# Editing a minibinder against a YmaF family protein

The target is a YmaF family protein from Bacillus.

Target sequence: MTKYNDYRFPPSHSHYVGGSTLFSLGHSHTFETFTFPVNGSSTDGHVHTFAVVTSMANGHHHHVEGTTGPAIPMPDGSHYHEVLGETKNRPFIHKGNIHLPVPYPIHYHEYKGKTGVGIGYEPGWRWRYLLKNKIFLL

Starting binder sequence: QSIDDRFTDEQKRIMLRVMRRQYNILNGGGDSEEDDEFFSLEAFRREPEEKFSILLEMQRAMRQ

Backbone model:
């Protein structure tokens, strides 16, 4: 179960997502993560999903589950995505492996920003390398 | 020489920071049993794709 085999082109990749939520209700949170990988190119309009837990602020965290906008090409052949969304609205804390609600009013925070550029993911790179080596050995 | 390392040193540092942060969140901000070597830049350089895969698995755990 530890191996992810994806032979498709374009290669599998992810993007950094991070920053602060917009300030609202007297506070904000930060989060940073990487998107889940997708096989996509700068021009095919693909999107990524991501999931993360925010920093603690005012004694609580939020879950974030989001979907980026479509790939936006850059002149150098790389790409990025825009992110725009809301945190989940039930504040919580972790107690060990368990999250617990807190006595804080239900609320959410908006976030917006840009991802970093695409970065590689091991299964896509490993299989592309193996295919290249087989071709040259013929 | 080699197929390039697809992660720059700066990308590796960001990945290690994100990975440690997620690990601490999943463990309630408490005791981390991972030693400093596991989260070191040198360990990342030896096996960068493995480290990134572990980060993605932690991320999947946060969806739940």
């Amino acid at each position: 179960m530890t191996k992810y085999n994806d032979y498709r082109f374009p290669p599998s990749h992810s993007h950094y997502v991070g920053g602060s939520t917009l300030f609202s209700l007297g506070h904000s949170h930060t989060f940073e993560t990487f998107t889940f990988p997708v096989n996509g190119s700068s021009t095919d309009g693909h999107v990524h999903t991501f999931a993360v837990v925010t920093s603690m602020a005012n004694g609580h965290h939020h879950h974030v589950e989001g979907t980026t906008g479509p790939a936006i090409p850059m002149p150098d052949g790389s790409h990025y995505h825009e992110v725009l969304g809301e945190t989940k609205n039930r504040p919580f804390i972790h107690k060990g492996n368990i999250h617990l609600p807190v006595p804080y009013p239900i609320h959410y925070h908006e976030y917006k920003g840009k991802t970093g550029v695409g970065i590689g993911y091991e299964p896509g790179w490993r299989w592309r390398y193996l295919l290249k080596n087989k071709i040259f050995l013929l | 020489q080699s197929i390039d390392d697809r992660f720059t040193d700066e990308q590796k540092r960001i990945m290690l920071r994100v990975m440690r942060r997620q690990y601490n969140i999943l463990n309630g901000g408490g005791d981390s049993e991972e030693d400093d070597e596991f989260f070191s830049l040198e360990a990342f350089r030896r096996e960068p794709e493995e480290k990134f895969s572990i980060l993605l698995e932690m991320q999947r755990a946060m969806r739940q």

All structures and changes in binding described here are computed predictions, and none has been checked by experiment.

## 1. Arg17Gly and Arg21Lys

Both arginines lie in binder helix 1 and form salt bridges with target Glu32; Arg21 also hydrogen-bonds to target Thr30 and rests against Phe31. The pair of edits is predicted to be very harmful. No reliable bound arrangement emerges. Glycine removes a charge and may weaken the helix, but its effect cannot be separated from that of the lysine.

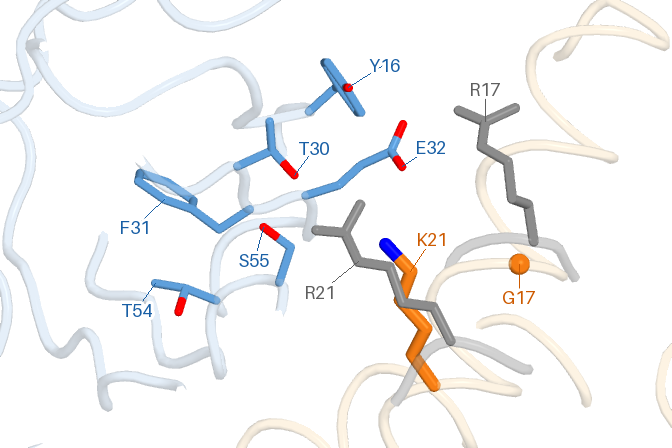
Arg17Gly and Arg21Lys, with old side chains in gray, new ones in orange and target residues, including Thr30, Phe31 and Glu32, in blue. Each close-up shows one of several predicted models, with close polar atoms joined by dashes; some don't hold up in repeat predictions, and the text doesn't count them.

## 2. Val18Gly and Arg60Tyr

Binder Val18, in helix 1, sits against target Glu32, Thr33 and Phe34, while binder Arg60, in helix 4, contacts target Phe36. Predicted affinity decreases sharply, and the binder's placement becomes uncertain. Glycine probably leaves a gap over the target strand, although the tyrosine may also contribute.

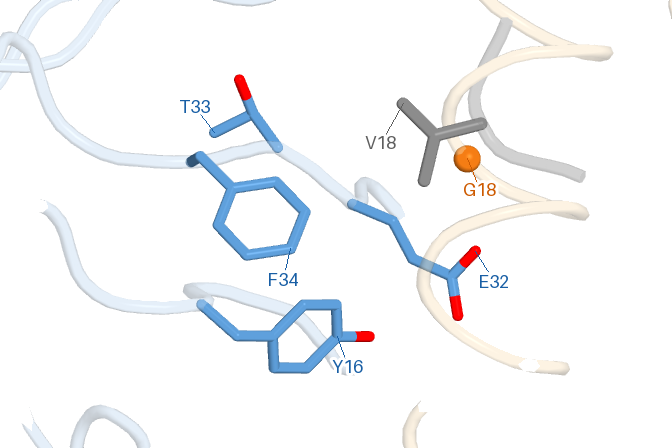
Val18Gly beside target Tyr16, Glu32, Thr33 and Phe34.

## 3. Leu26Met

Leu26, in binder helix 1, only grazes target Gly96 and Asn97. Methionine is predicted to be harmless here. It reaches target His94 and Phe136, but these contacts bring no evident gain, and the baseline keeps leucine.

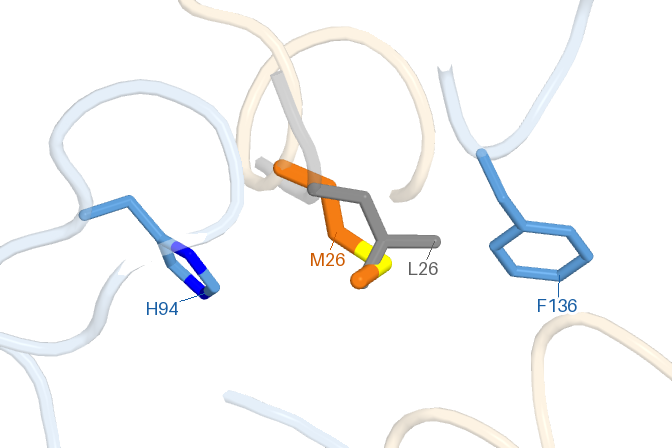
Leu26Met with target His94 and Phe136.

## 4. Ser53Thr

Ser53, in binder helix 4, has no persistent contact with the target. With threonine, predicted affinity is essentially unchanged, and the edit is not retained. The new side chain just brushes target Leu130, probably burying too little surface to matter.

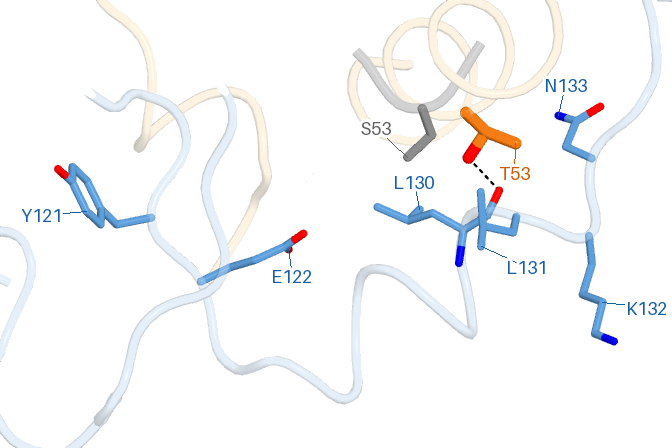
Ser53Thr and the target region around Tyr121, Glu122 and Leu130.

## 5. Arg17Asn and Leu26Phe

This variant replaces binder Arg17, which pairs with target Glu32, and binder Leu26, which skims target Gly96 and Asn97. A large decrease in predicted affinity follows, with no dependable model of the complex. Short, neutral asparagine cannot form the salt bridge, and the rigid phenylalanine ring may be harder to accommodate than methionine. Either could be responsible.

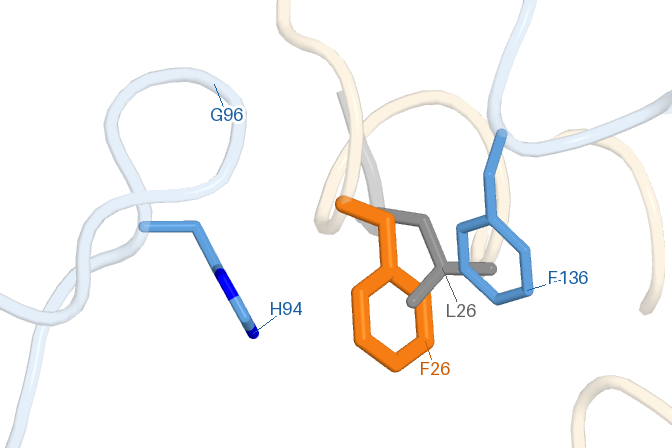
Leu26Phe with target His94, Gly96 and Phe136.

## 6. Leu55Phe

Leu55, in binder helix 4, lies against target Phe34. Enlarging it to phenylalanine is predicted to be harmful. The ring still meets Phe34, so the contacts alone do not explain the loss; leucine's shape may simply fit this space better.

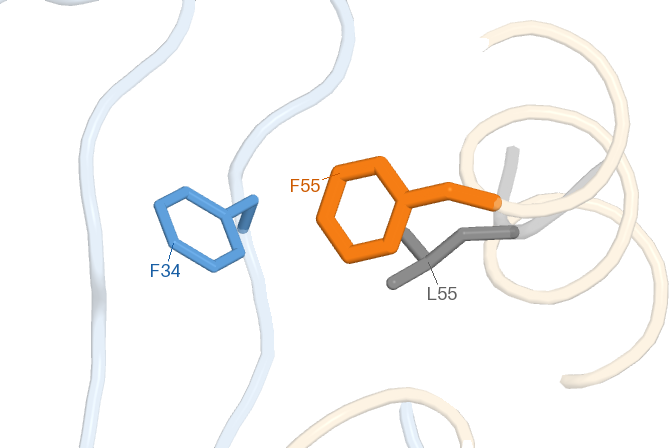
Leu55Phe next to target Phe34.

## 7. Glu49Ile and Ser53Ala

In binder helix 4, Glu49 leans on target Trp125, whereas Ser53 has no regular partner. Together the edits are predicted to be harmless, and the baseline stands. Binder Ile49 contacts target Tyr121 instead, and binder Ala53 remains free. Trading one aromatic neighbor for another may be a roughly even exchange.

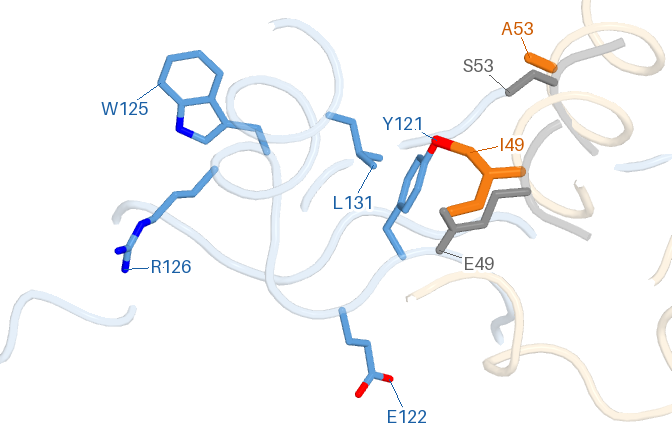
Glu49Ile and Ser53Ala near target Tyr121 and Trp125.

## 8. Glu50Gln

Glu50, also in binder helix 4, makes no lasting target contact. Removing its charge leaves predicted affinity about the same. Glutamine likewise stays clear of the target, which probably explains the tolerance, and it is not carried forward.

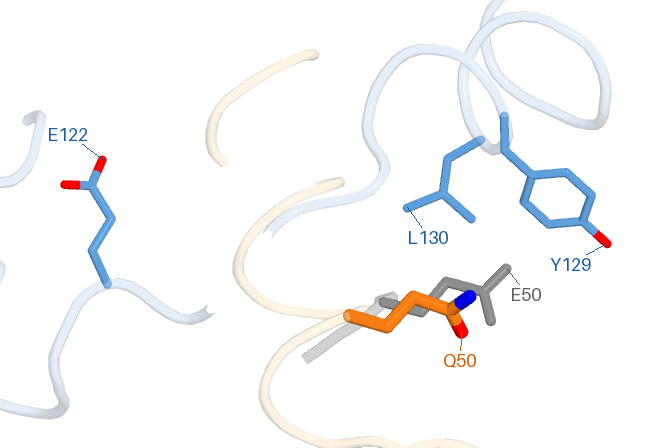
Glu50Gln with target Glu122, Tyr129 and Leu130.

## 9. Arg17Lys and Ser53Tyr

Binder Arg17, the partner of target Glu32, becomes lysine, and the binder's unengaged Ser53 becomes tyrosine. The combination is predicted to be severely harmful, and the binder cannot be placed with confidence. Lysine keeps the charge but may lack the reach and hydrogen-bonding geometry of arginine. Alternatively, tyrosine may be too bulky for a site that accepts threonine and alanine.

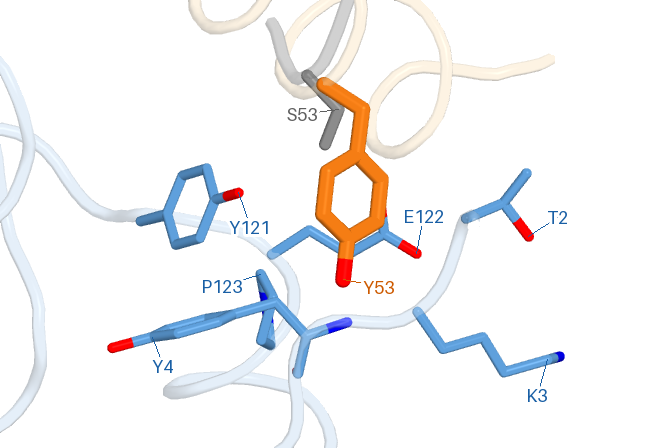
Ser53Tyr laid onto the earlier design's pose, near target Tyr4, Tyr121 and Glu122.

## 10. Val18Ile and Phe52His

Binder Val18 covers target Glu32, Thr33 and Phe34, and Phe52, in binder helix 4, contacts target Ser14, Phe34 and Tyr121. Predicted affinity increases, and this variant becomes the baseline.

Binder Ile18 keeps valine's contacts and adds target Tyr16, while binder His52 has no stable partner. The binder shifts: its Gln22 moves a hydrogen bond from target Thr33 to the Val53 backbone, and its Leu55 leaves target Phe34. Fuller packing by isoleucine is a plausible cause, though this variant does not isolate it.

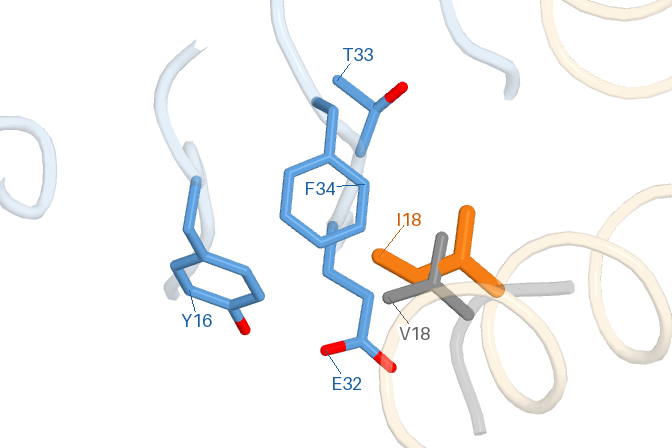
Val18Ile against target Tyr16, Glu32, Thr33 and Phe34.

## 11. Gln59Ser and Met62Phe

In binder helix 4, Gln59 hydrogen-bonds to target Thr33 and the Phe34 backbone and touches Phe36. Binder Met62 lies over target Ala51, Val52 and Val53. The two edits are predicted to be helpful, and both enter the baseline.

Binder Ser59 keeps only the Phe36 contact. Binder Phe62 covers the same patch as methionine, and its backbone gains a hydrogen bond to target His63. A broad ring may suit this nonpolar strand, with the smaller serine perhaps making room, but the credit belongs to the pair.

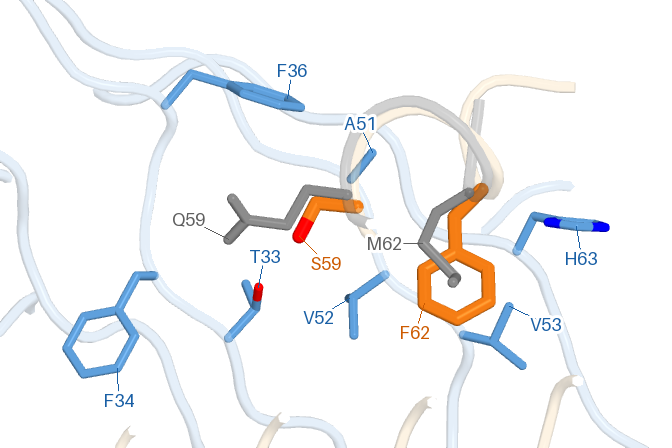
Gln59Ser and Met62Phe with target Thr33, Phe36, Ala51, Val52, Val53 and His63.

## 12. Asp5Glu

Asp5 sits in a loop near the binder's N-terminus, without sustained target contact. Lengthening it is predicted to be harmless. Glutamate carries the same charge and also finds no partner, so the interface probably changes little; the baseline retains aspartate.

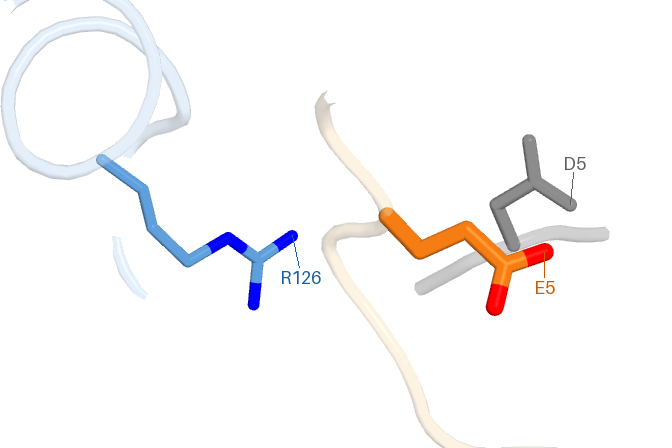
Asp5Glu with target Arg126.

## 13. Ile14Arg and Gln22His

In binder helix 1, Ile14 nestles against target Tyr16 and Phe34, while Gln22 lightly touches target Glu32, Thr33 and Val52. Predicted affinity decreases steeply, and no convincing complex forms in the model. Placing a long, charged side chain on an aromatic patch is a likely cause, although the histidine cannot be excluded.

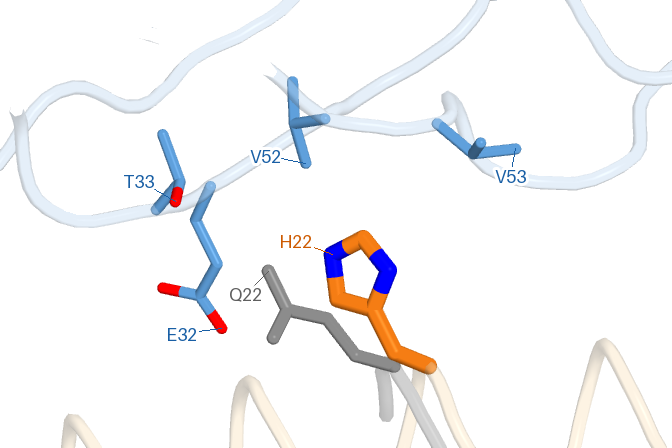
Gln22His superimposed on the earlier design's pose, with target Glu32, Thr33, Val52 and Val53.

## 14. Ile25Ser and Arg63Ile

Ile25, in binder helix 1, contacts target Val53, His61 and His94. Arg63, in the binder's tail, lies along target Phe36 and Glu65 and hydrogen-bonds to Thr49. Replacing both is predicted to be very harmful, leaving the binding mode unresolved. Serine offers little nonpolar surface and isoleucine has no side-chain hydrogen-bond donor, so two anchoring points may weaken at once.

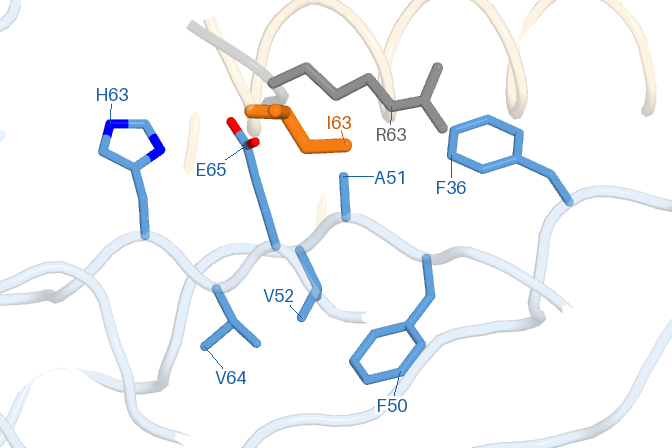
Arg63Ile laid onto the earlier design's pose, near target Phe36, Ala51 and Glu65.

## 15. His52Phe

Binder His52, which has no consistent target contact, reverts to the starting phenylalanine. Predicted affinity increases, and the baseline takes the edit.

The ring contacts target Ser14, Phe34 and Ile119, a largely nonpolar site that probably suits it better than polar histidine. The binder shifts, and its Arg21 loses its bonds to target Thr30 and Glu32. The result suggests that Val18Ile drives the gain in variant 10.

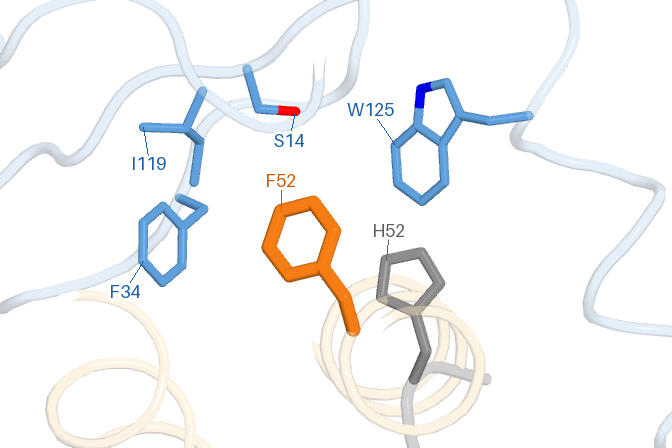
His52Phe with target Ser14, Phe34, Ile119 and Trp125.

## 16. Met15Ile and Leu26Gln

In binder helix 1, Met15 rests on target Phe34, and Leu26 grazes target Gly96 and Asn97. This variant is predicted to be harmful.

Binder Ile15 still meets Phe34, binder Gln26 forms a backbone-to-backbone hydrogen bond with Gly96, and a shift restores the bonds from binder Arg21 to target Thr30 and Glu32. These contacts do not account for the decline. Possibly β-branched isoleucine fits less well than flexible methionine.

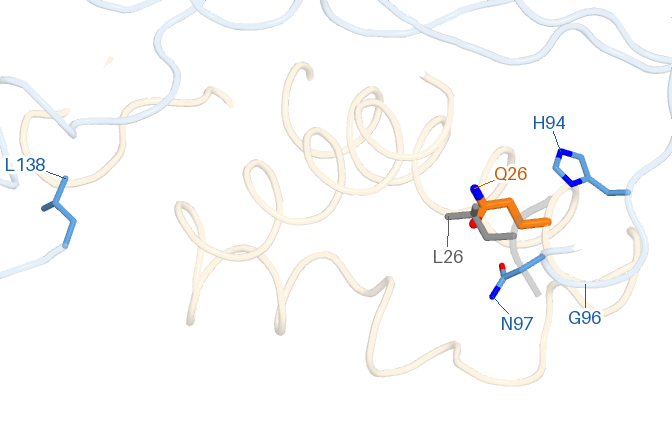
Leu26Gln beside target His94, Gly96 and Asn97.

## 17. Arg21Glu

In the baseline, binder Arg21 hydrogen-bonds to the backbone of target Val53 and Thr54. Reversing its charge greatly decreases predicted affinity. The glutamate lies close to target Glu32, where the two acids probably repel each other. The binder moves, its Ile18 losing target Tyr16 and its Phe52 losing target Ser14.

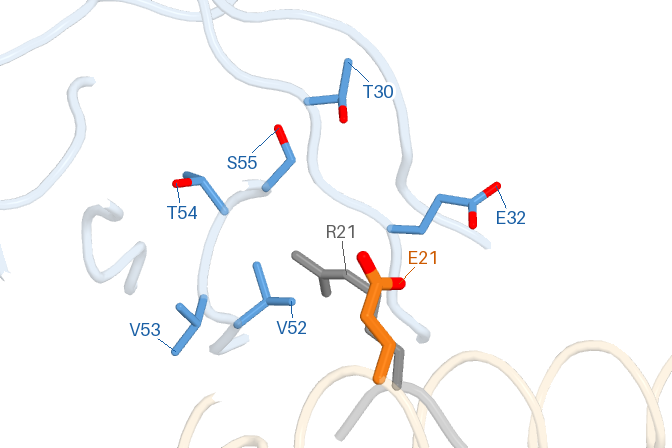
Arg21Glu with target Thr30, Glu32, Val53 and Thr54.

## 18. Arg21Phe

The same binder arginine, bonded to the backbone of target Val53 and Thr54, becomes phenylalanine. This edit is predicted to be helpful and joins the baseline.

The ring settles on target Val53. As the binder adjusts, its Asn24 gains hydrogen bonds to target His94, while its Phe7 leaves target Gly120. A positive charge thus appears unnecessary here: a neutral ring can bury nonpolar surface without repelling target Glu32.

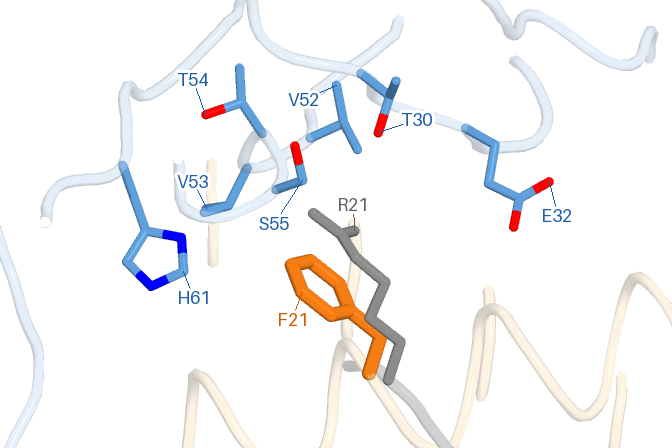
Arg21Phe with target Glu32, Val53, Thr54 and His61.

## 19. Asn27His and Glu57Ala

Asn27, in binder helix 1, skims target Gly96 and Asn97, and Glu57, in binder helix 4, has no lasting target contact. Predicted affinity holds about level, and neither edit is kept. The histidine makes the same faint contacts and the alanine gains none, suggesting that both positions are peripheral.

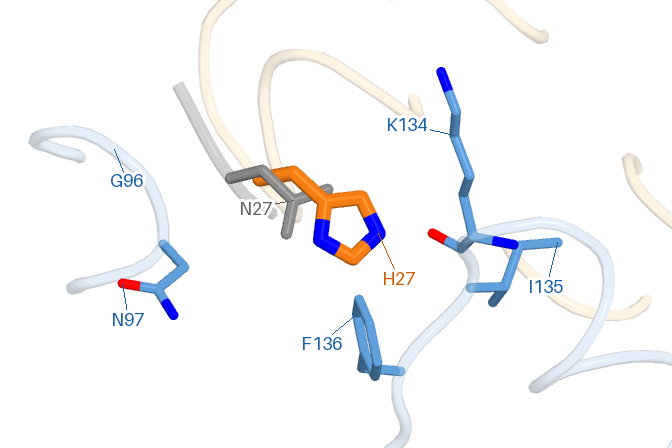
Asn27His near target Gly96, Asn97 and Phe136.

## The resulting design and the target's preferences

The best design is variant 18, which carries Val18Ile, Arg21Phe, Gln59Ser and Met62Phe. Its predicted affinity is far higher than that of the starting binder, and its interface is modelled with confidence.

Final binder sequence: QSIDDRFTDEQKRIMLRIMRFQYNILNGGGDSEEDDEFFSLEAFRREPEEKFSILLEMSRAFRQ

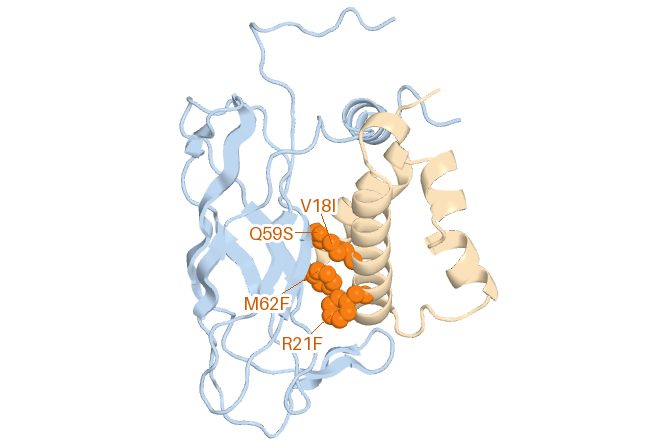
The whole final complex, with the target in pale blue, the binder in pale orange and side chains that differ from the start as orange spheres.

The predictions favor a binder whose helices 1 and 4 cover two largely nonpolar target patches. The patch around target Tyr16 and Phe34 takes aliphatic side chains at binder positions 14, 15, 18 and 55, with leucine preferred to phenylalanine at 55, and phenylalanine preferred to histidine at 52. The target strand from Ala51 to Val53 takes binder Phe21, Ile25 and Phe62, the last tested only together with a small serine at 59.

Polar contacts border this core in the model: binder Arg17 pairs with target Glu32, binder Asn24 bonds to target His94, and binder Ser59 now bonds to target Thr33. Binder Arg63 lies across target Phe36 and Glu65.

The predictions argue against an acid at binder position 21. On the weaker evidence of paired edits, they also disfavor replacing the binder's Arg17 or Arg63, shrinking its residue 18 or 25, or charging residue 14. Modest edits at binder positions 5, 27, 49, 50, 53 and 57 make little difference, and extra hydrogen bonds do not by themselves ensure higher predicted affinity.